User: The target is acylphosphatase from Roseibium: MAEERAVHIMVMGRVQGVGYRKWLAKRASSLGLSGWARNLSDGAVEAVLSGPSATVKALLIAAREGPPNALVQEVKVIDEVPLVYGSFEVRETV

The starting nanobody, numbered sequentially along its chain, is: DVQLQESGGGLVQAGGSLRLSCAASGSISSFDNMGWWRQAPGKEREFVARITKDGSIALADSVKGRFTISIDSAENTLALQMNRLKPEDTAVYYCFAADWDGYWGQGTQVTVSS

Predicted complex (target, then binder):
Amino acid sequence: MAEERAVHIMVMGRVQGVGYRKWLAKRASSLGLSGWARNLSDGAVEAVLSGPSATVKALLIAAREGPPNALVQEVKVIDEVPLVYGSFEVRETV
Amino acid sequence: DVQLQESGGGLVQAGGSLRLSCAASGSISSFDNMGWWRQAPGKEREFVARITKDGSIALADSVKGRFTISIDSAENTLALQMNRLKPEDTAVYYCFAADWDGYWGQGTQVTVSS
């Protein structure tokens, strides 16, 4: 059986203004994952990561580091969500 | 480092078929998944098909029933059989493979004329 998943996550820490969304999108795209990322007004980065379970896990691990200027305190998996396909998007701040 | 090379692209009339192949420099059995993405002019790259290490297959809704993805372990290649091609299938098709990192081929042009 296909073991694909889509996870809804929140990234907390110094993660805005450091290129985190673009870094995550670039990494996700290079790994062939779909989804999106956006900044929240409270300072967190919200994202959905969708694709093969092992590849989603690889991105979750990488997301704990982030780009060089980020200080990631937590990557929280909120819930599993329906799979999405297509290119990984950077969305506007909400 | 892994190198991927696509072949089999070309010009075909609507309703026709093409078979794309992707040769890998390392053993394809070592990847967690392999697949095909495509990019039409002026559009973002979109998912086409994926096969995981355990043999599970995912296809984009737009190609289900028309495209088949497969692995030939003896030739160490990934293939995409494309049938009943439509003009909207026109794109550069990229082979993709992932383990911890993601690897992309250079792309092969598929053009479907009406």

All structures and outcomes here are computed predictions, and none has been confirmed by experiment.

What happens to binding if we go with N33H and T52Y? The binder's N33, in CDR1, rests against target P52 and hydrogen-bonds to target T55, while its T52, in CDR2, only grazes that proline.

Model: Predicted binding is roughly unchanged, so the starting design remains the incumbent. Binder Y52 reaches target A2, E4 and P52 and hydrogen-bonds to E4. H33 keeps the proline contact but loses the bond to T55, and binder W37 leaves target G86. The gains and losses may cancel.

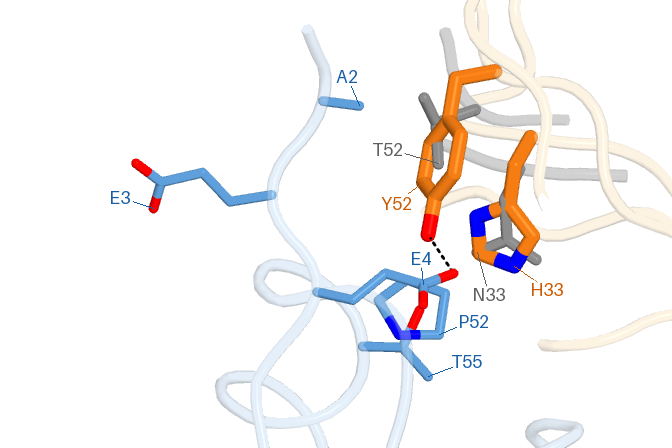
T52Y and N33H near target E4, P52 and T55, with old side chains gray, new ones orange and target residues blue. Only one of the repeated predictions is pictured each time, with dashes for its possible hydrogen bonds; the text follows the consensus of the predictions, so the two can differ.

User: Briefly: N33H and T52Y plus A58L, and binding? The binder's A58, in CDR2, hardly reaches target E4.

Model: Predicted binding improves greatly, and all three mutations pass into the new incumbent. L58 lies against target E4, while Y52 hydrogen-bonds to E4 and the backbone of target E3. Binder R45 gains a backbone hydrogen bond with target S87, although binder D101 loses its salt bridge to target R27 and binder E44 nears the like-charged target E89.

Only A58L separates this candidate from the previous one, so it makes the difference in this background. Leucine probably covers the nonpolar stem of the glutamate, which alanine is too short to do.

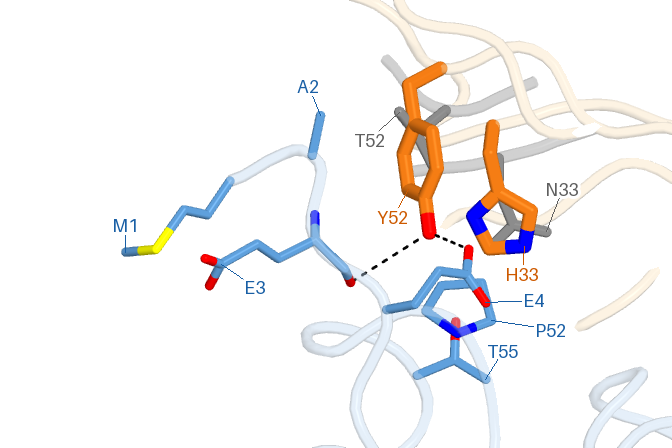
T52Y and N33H beside target E3, E4, P52 and T55.

User: Do Y52F, L58D and G102F reduce binding to the target? Binder Y52 hydrogen-bonds to target E3 and E4, L58 leans on E4, and G102, in CDR3, skims target S30 and L31.

Model: Yes, predicted binding falls sharply, and no reliable pose emerges. Phenylalanine lacks tyrosine's hydrogen-bonding hydroxyl, aspartate brings a negative charge toward target E4, and a ring at binder position 102 may crowd the target helix. Any of these could be responsible.

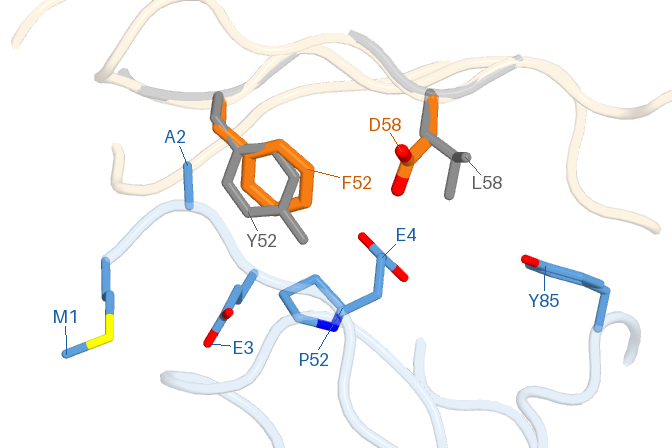
Y52F and L58D laid onto the incumbent's pose, near target E3, E4 and P52.

User: What happens with F31L, L58A and D101I? Binder F31, in CDR1, has no steady target contact, L58 sits against target E4, and D101, in CDR3, brushes target L31.

Model: Modelled binding gets much weaker. The new residues at binder positions 31 and 101 make no more contact than the old ones, and A58 scarcely reaches target E4. Binder Y52 also loses its bond to the target E3 backbone. This fits the idea that leucine supports the CDR2 contacts, though the other mutations may contribute.

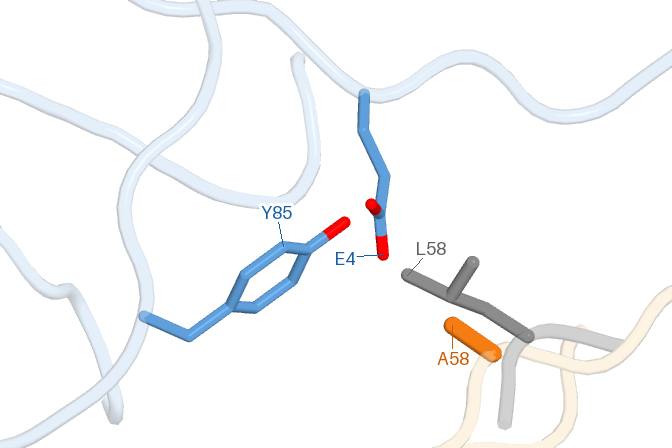
L58A beside target E4 and Y85.

User: D54Y with D101E, and binding? Binder D54, in CDR2, just meets target A2, and D101 has only that light touch on target L31.

Model: Binding is predicted to improve, and the incumbent takes on both mutations. Their own contacts don't explain it: Y54 has no steady partner, and E101 still only brushes target L31. Elsewhere, binder S56 gains a hydrogen bond to target E3, Y52 shifts from target A2 onto E3, binder D32 settles against target A54, and binder E44 moves away from target E89. Removing an acid near the target's E3 and E4 might help, but neither mutation appears alone.

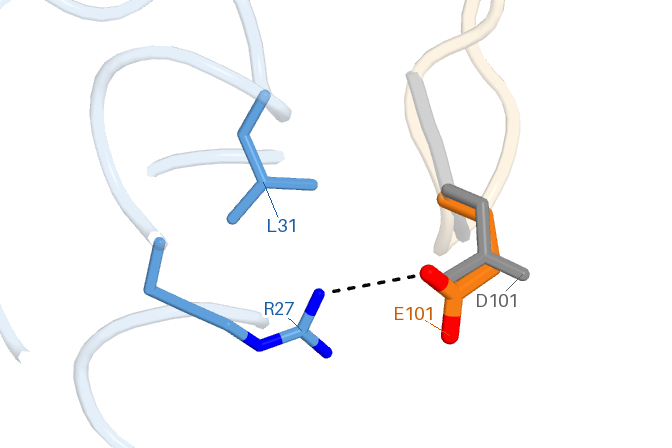
D101E near target R27 and L31.

User: Do F31L, Y52T and L58A reduce binding? Binder F31 has no steady partner, Y52 lies across target E3, E4 and P52, and L58 adjoins E4.

Model: Yes, the prediction is far worse, with no dependable pose. Returning both CDR2 positions to their small starting residues probably uncovers the target's glutamates and removes the tyrosine's hydrogen bonds. An effect of F31L on the shape of CDR1 can't be excluded.

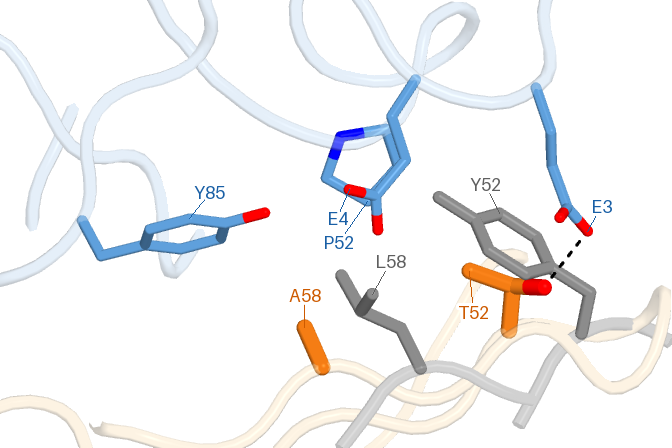
Y52T and L58A near target E3, E4 and P52.

User: What if we go with D32N, H33P and E101D? Binder D32 rests on target A54, H33 on target P52, and E101 grazes target L31.

Model: Expected binding drops steeply, and the complex cannot be placed with confidence. Proline restricts the backbone and could bend CDR1 away from the target, making it a plausible cause. Aspartate at binder position 101 is a weaker suspect, since the previous incumbent carries it.

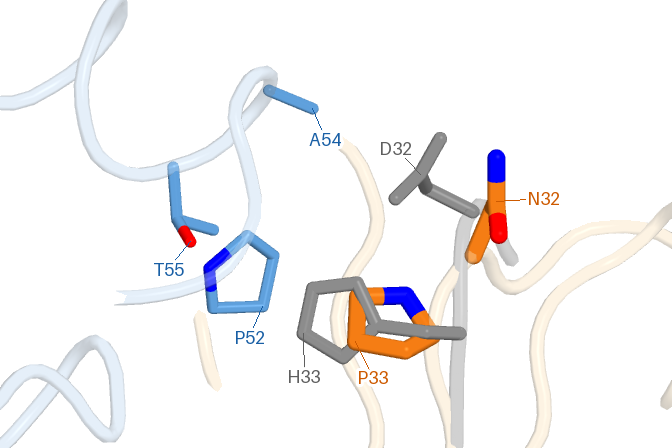
H33P and D32N laid onto the incumbent's pose, near target P52, A54 and T55.

User: Briefly: R50T and F96M, and binding? Binder R50, in CDR2, forms a salt bridge with target E4 and touches target P52, while F96, in CDR3, lies on target L31 and G32.

Model: They badly impair predicted binding, leaving no trustworthy pose. Threonine cannot supply the salt bridge, and flexible methionine may fit less well than a flat ring against the backbone that glycine exposes. Two separate patches change together, so the blame can't be divided.

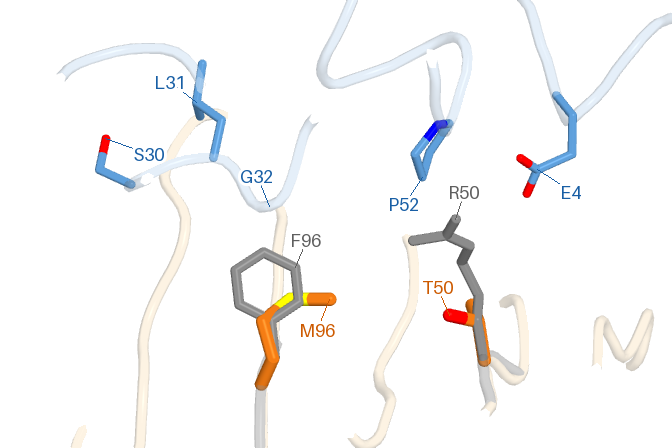
R50T and F96M laid onto the incumbent's pose, with target E4, L31, G32 and P52.

User: Do R50S, L58I and G102Q reduce binding? Binder R50 and L58 both engage target E4, and G102 sits at the edge of target S30 and L31.

Model: Yes, heavily in the prediction, which finds no convincing pose. Serine gives up the charge pairing with target E4. Isoleucine stays nonpolar but branches closer to the backbone than leucine, and glutamine needs room that glycine does not, so either could add to the loss.

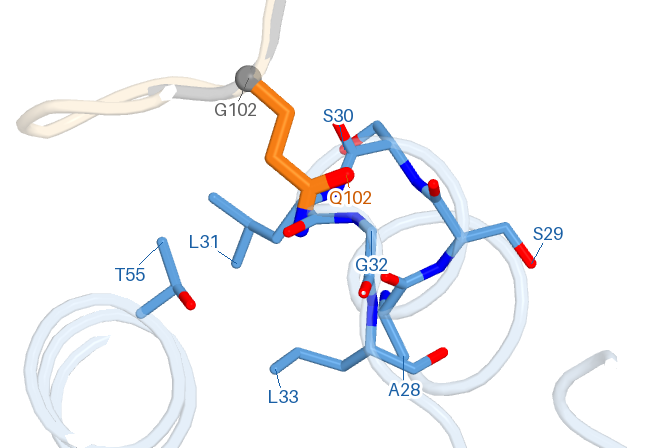
G102Q laid onto the incumbent's pose, beside target S29, S30, L31 and G32.

User: What happens with H33M, L58H and G102Q? The binder's H33 contacts target P52, its L58 contacts target E4, and its G102 lightly touches target S30 and L31.

Model: Computed binding is much weaker, without a settled pose, even though binder R50 is retained. Methionine loses the ring against the proline, histidine is more polar than leucine, and glutamine may again crowd the helix. None of these explanations is isolated.

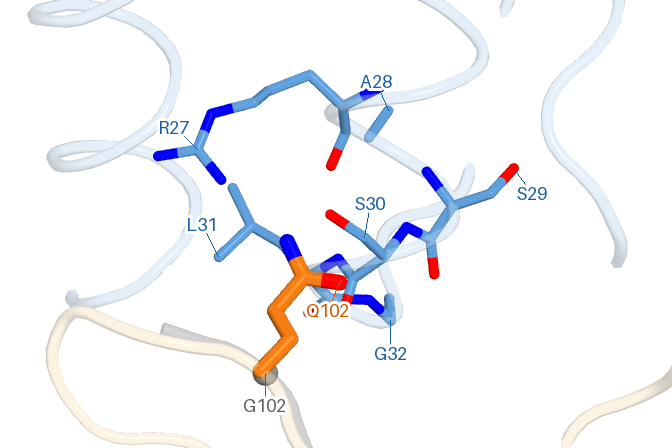
G102Q laid onto the incumbent's pose, near target R27, S30 and L31.

User: D32T with S56T, and binding? Binder D32 touches target A54, and S56, in CDR2, hydrogen-bonds to target E3.

Model: Predicted binding suffers greatly, and the pose becomes uncertain. Threonine keeps serine's hydroxyl, so the old contacts don't readily explain a loss this large. Its branching might distort either loop, or the aspartate's charge might matter.

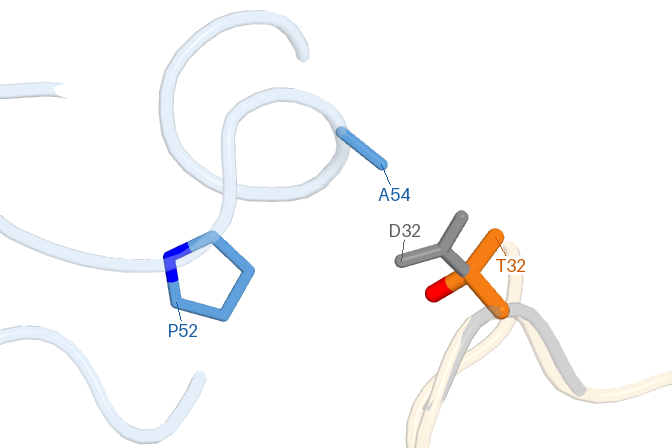
D32T laid onto the incumbent's pose, beside target P52 and A54.

User: Do H33V, S56N and E101L reduce binding? Binder H33 meets target P52, S56 bonds to target E3, and E101 skims target L31.

Model: Yes, they are expected to reduce it severely, and no clear pose results. Valine has less reach than histidine, and asparagine would need a different geometry to bond with target E3. Whatever leucine might gain against target L31, it does not rescue the combination.

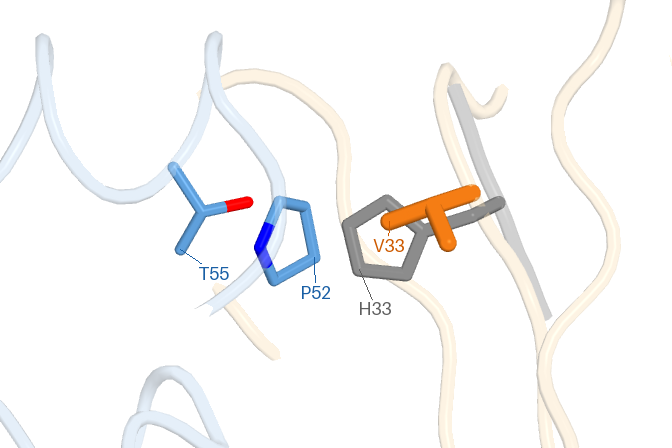
H33V near target P52 and T55.

User: What happens if we go with R50S and S56G? Binder R50 pairs with target E4, and S56 hydrogen-bonds to its neighbor E3.

Model: Modelled binding gets far weaker, with no reliable arrangement of the chains. Both mutations remove a partner for a target glutamate, and glycine may also loosen CDR2. The likely lesson is that this acidic stretch favors positive charge and hydrogen-bond donors opposite it.

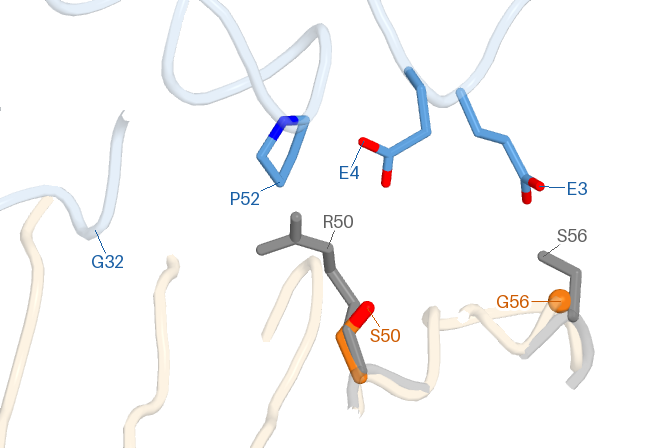
R50S and S56G laid onto the incumbent's pose, near target E3, E4 and P52.

User: Briefly: H33Y and W100L, and binding? Binder H33 lies against target P52, and W100, in CDR3, only brushes target L31 and A58.

Model: Predicted binding is greatly impaired, and the placement is unreliable. Tyrosine may be too large for the spot beside the proline. Tryptophan could also help shape CDR3, a role its light target contacts would not reveal.

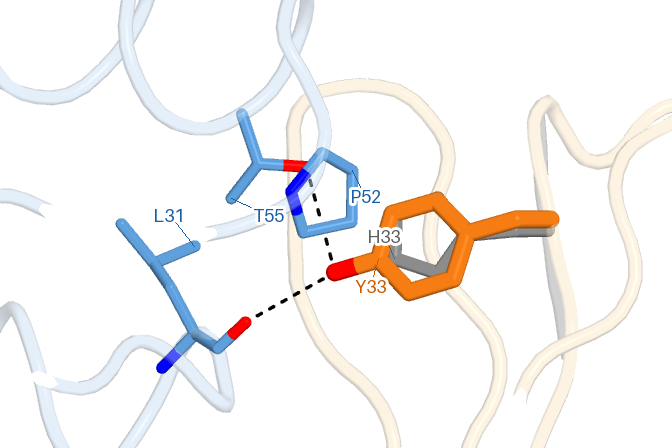
H33Y beside target L31, P52 and T55.

User: Do Y52R and S56A reduce binding? Binder Y52 covers target E3, E4 and P52 and hydrogen-bonds to both glutamates, while S56 bonds to E3.

Model: Yes, by a wide margin in the prediction, with no credible pose. Arginine might seem suited to acidic neighbors, but it lacks the tyrosine's ring and places its donors differently, while alanine removes the serine hydroxyl. Extra positive charge is apparently not enough to replace those contacts.

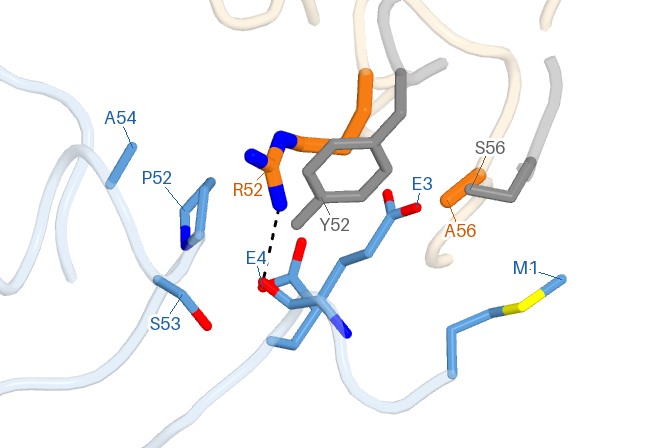
Y52R and S56A near target E3, E4 and P52.

User: What happens with L58R and F96W? Binder L58 rests against target E4, and F96 against target L31 and G32.

Model: Computed binding is far weaker, and the nanobody adopts a different pose. Binder R58 now touches target M10, and W96 touches target V94. These larger side chains may not fit the original site, though either one could drive the move.

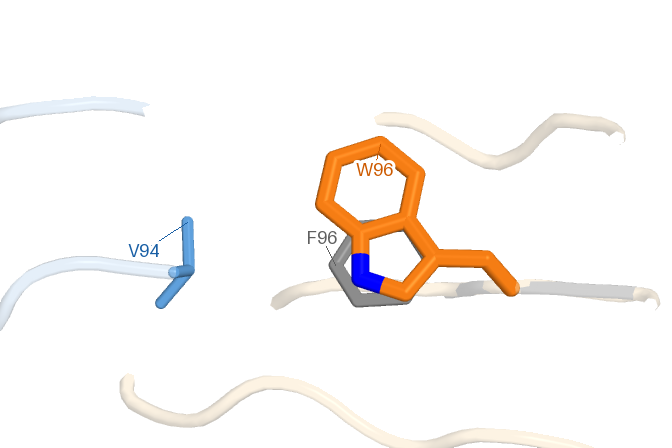
F96W near target V94, with the incumbent laid onto the candidate's pose.

User: H33F, Y52T and L58A, and binding? Binder H33 and Y52 share target P52, Y52 also bonds to target E3 and E4, and L58 flanks E4.

Model: Predicted binding declines sharply, and no firm pose appears. The earlier candidate with both Y52T and L58A fares similarly, which points to that shared pair and leaves the effect of H33F unclear.

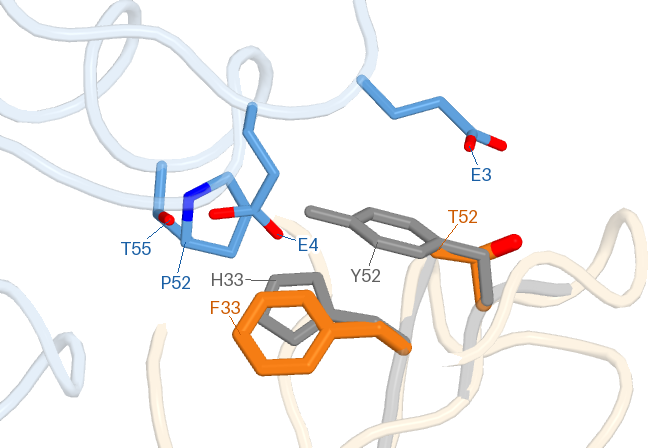
Y52T and H33F laid onto the incumbent's pose, near target E3, E4, P52 and T55.

User: Do F96L, E101K and G102A reduce binding? Binder F96 sits on target L31 and G32, E101 grazes L31, and G102 grazes target S30 and L31.

Model: Yes, expected binding is much lower, and the pose is unresolved. Leucine gives up the flat ring, lysine reverses a charge in the vicinity of target R27, and even alanine may constrain a loop that relies on glycine. Their separate effects are unknown.

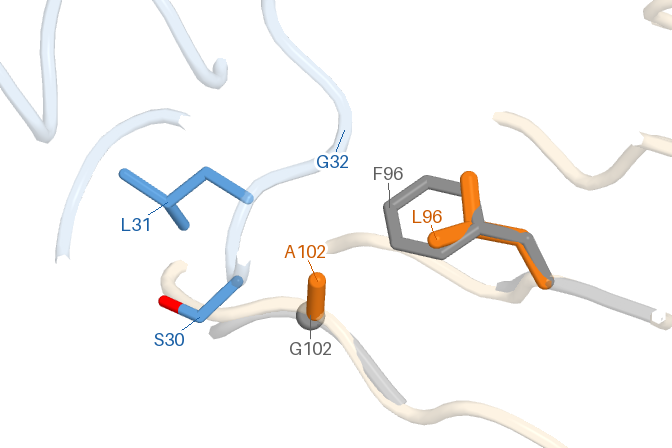
F96L and G102A laid onto the incumbent's pose, beside target S30, L31 and G32.

User: Which design comes out best, and what does this target want from a binder?

Model: The best carries N33H, T52Y, D54Y, A58L and D101E: DVQLQESGGGLVQAGGSLRLSCAASGSISSFDHMGWWRQAPGKEREFVARIYKYGSILLADSVKGRFTISIDSAENTLALQMNRLKPEDTAVYYCFAADWEGYWGQGTQVTVSS

It is predicted to bind far better than the starting design, with a moderately confident interface.

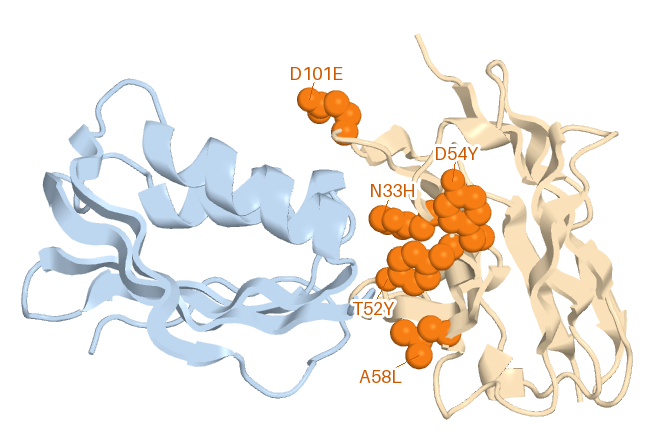
The whole final complex, with the target pale blue, the binder pale orange and the side chains that differ from the start as orange spheres.

The predictions favor a CDR2 that surrounds target E3, E4 and P52: arginine at binder position 50 for the salt bridge, tyrosine at 52 for its ring and hydroxyl, serine at 56 as a small donor, and leucine at 58 for nonpolar cover. The leucine has the clearest support, in the presence of H33 and Y52. Binder Y54 and E101 are favored as a pair, for reasons that remain uncertain.

In CDR1, binder D32 and H33 rest on target A54 and P52. A second patch sets the aromatic binder residues F96, W37 and W104 against target G32, with F96 also on L31. Framework residues add hydrogen bonds, from binder E44 to target S87 and from binder R45 and W104 to the backbone of target S29 and S30.

The predictions discourage stripping the target's glutamates of their partners, putting small or charged residues at binder position 58, replacing H33 or F96, and adding a side chain at G102. Those mutations all come in combinations, so each warning is provisional for any single position.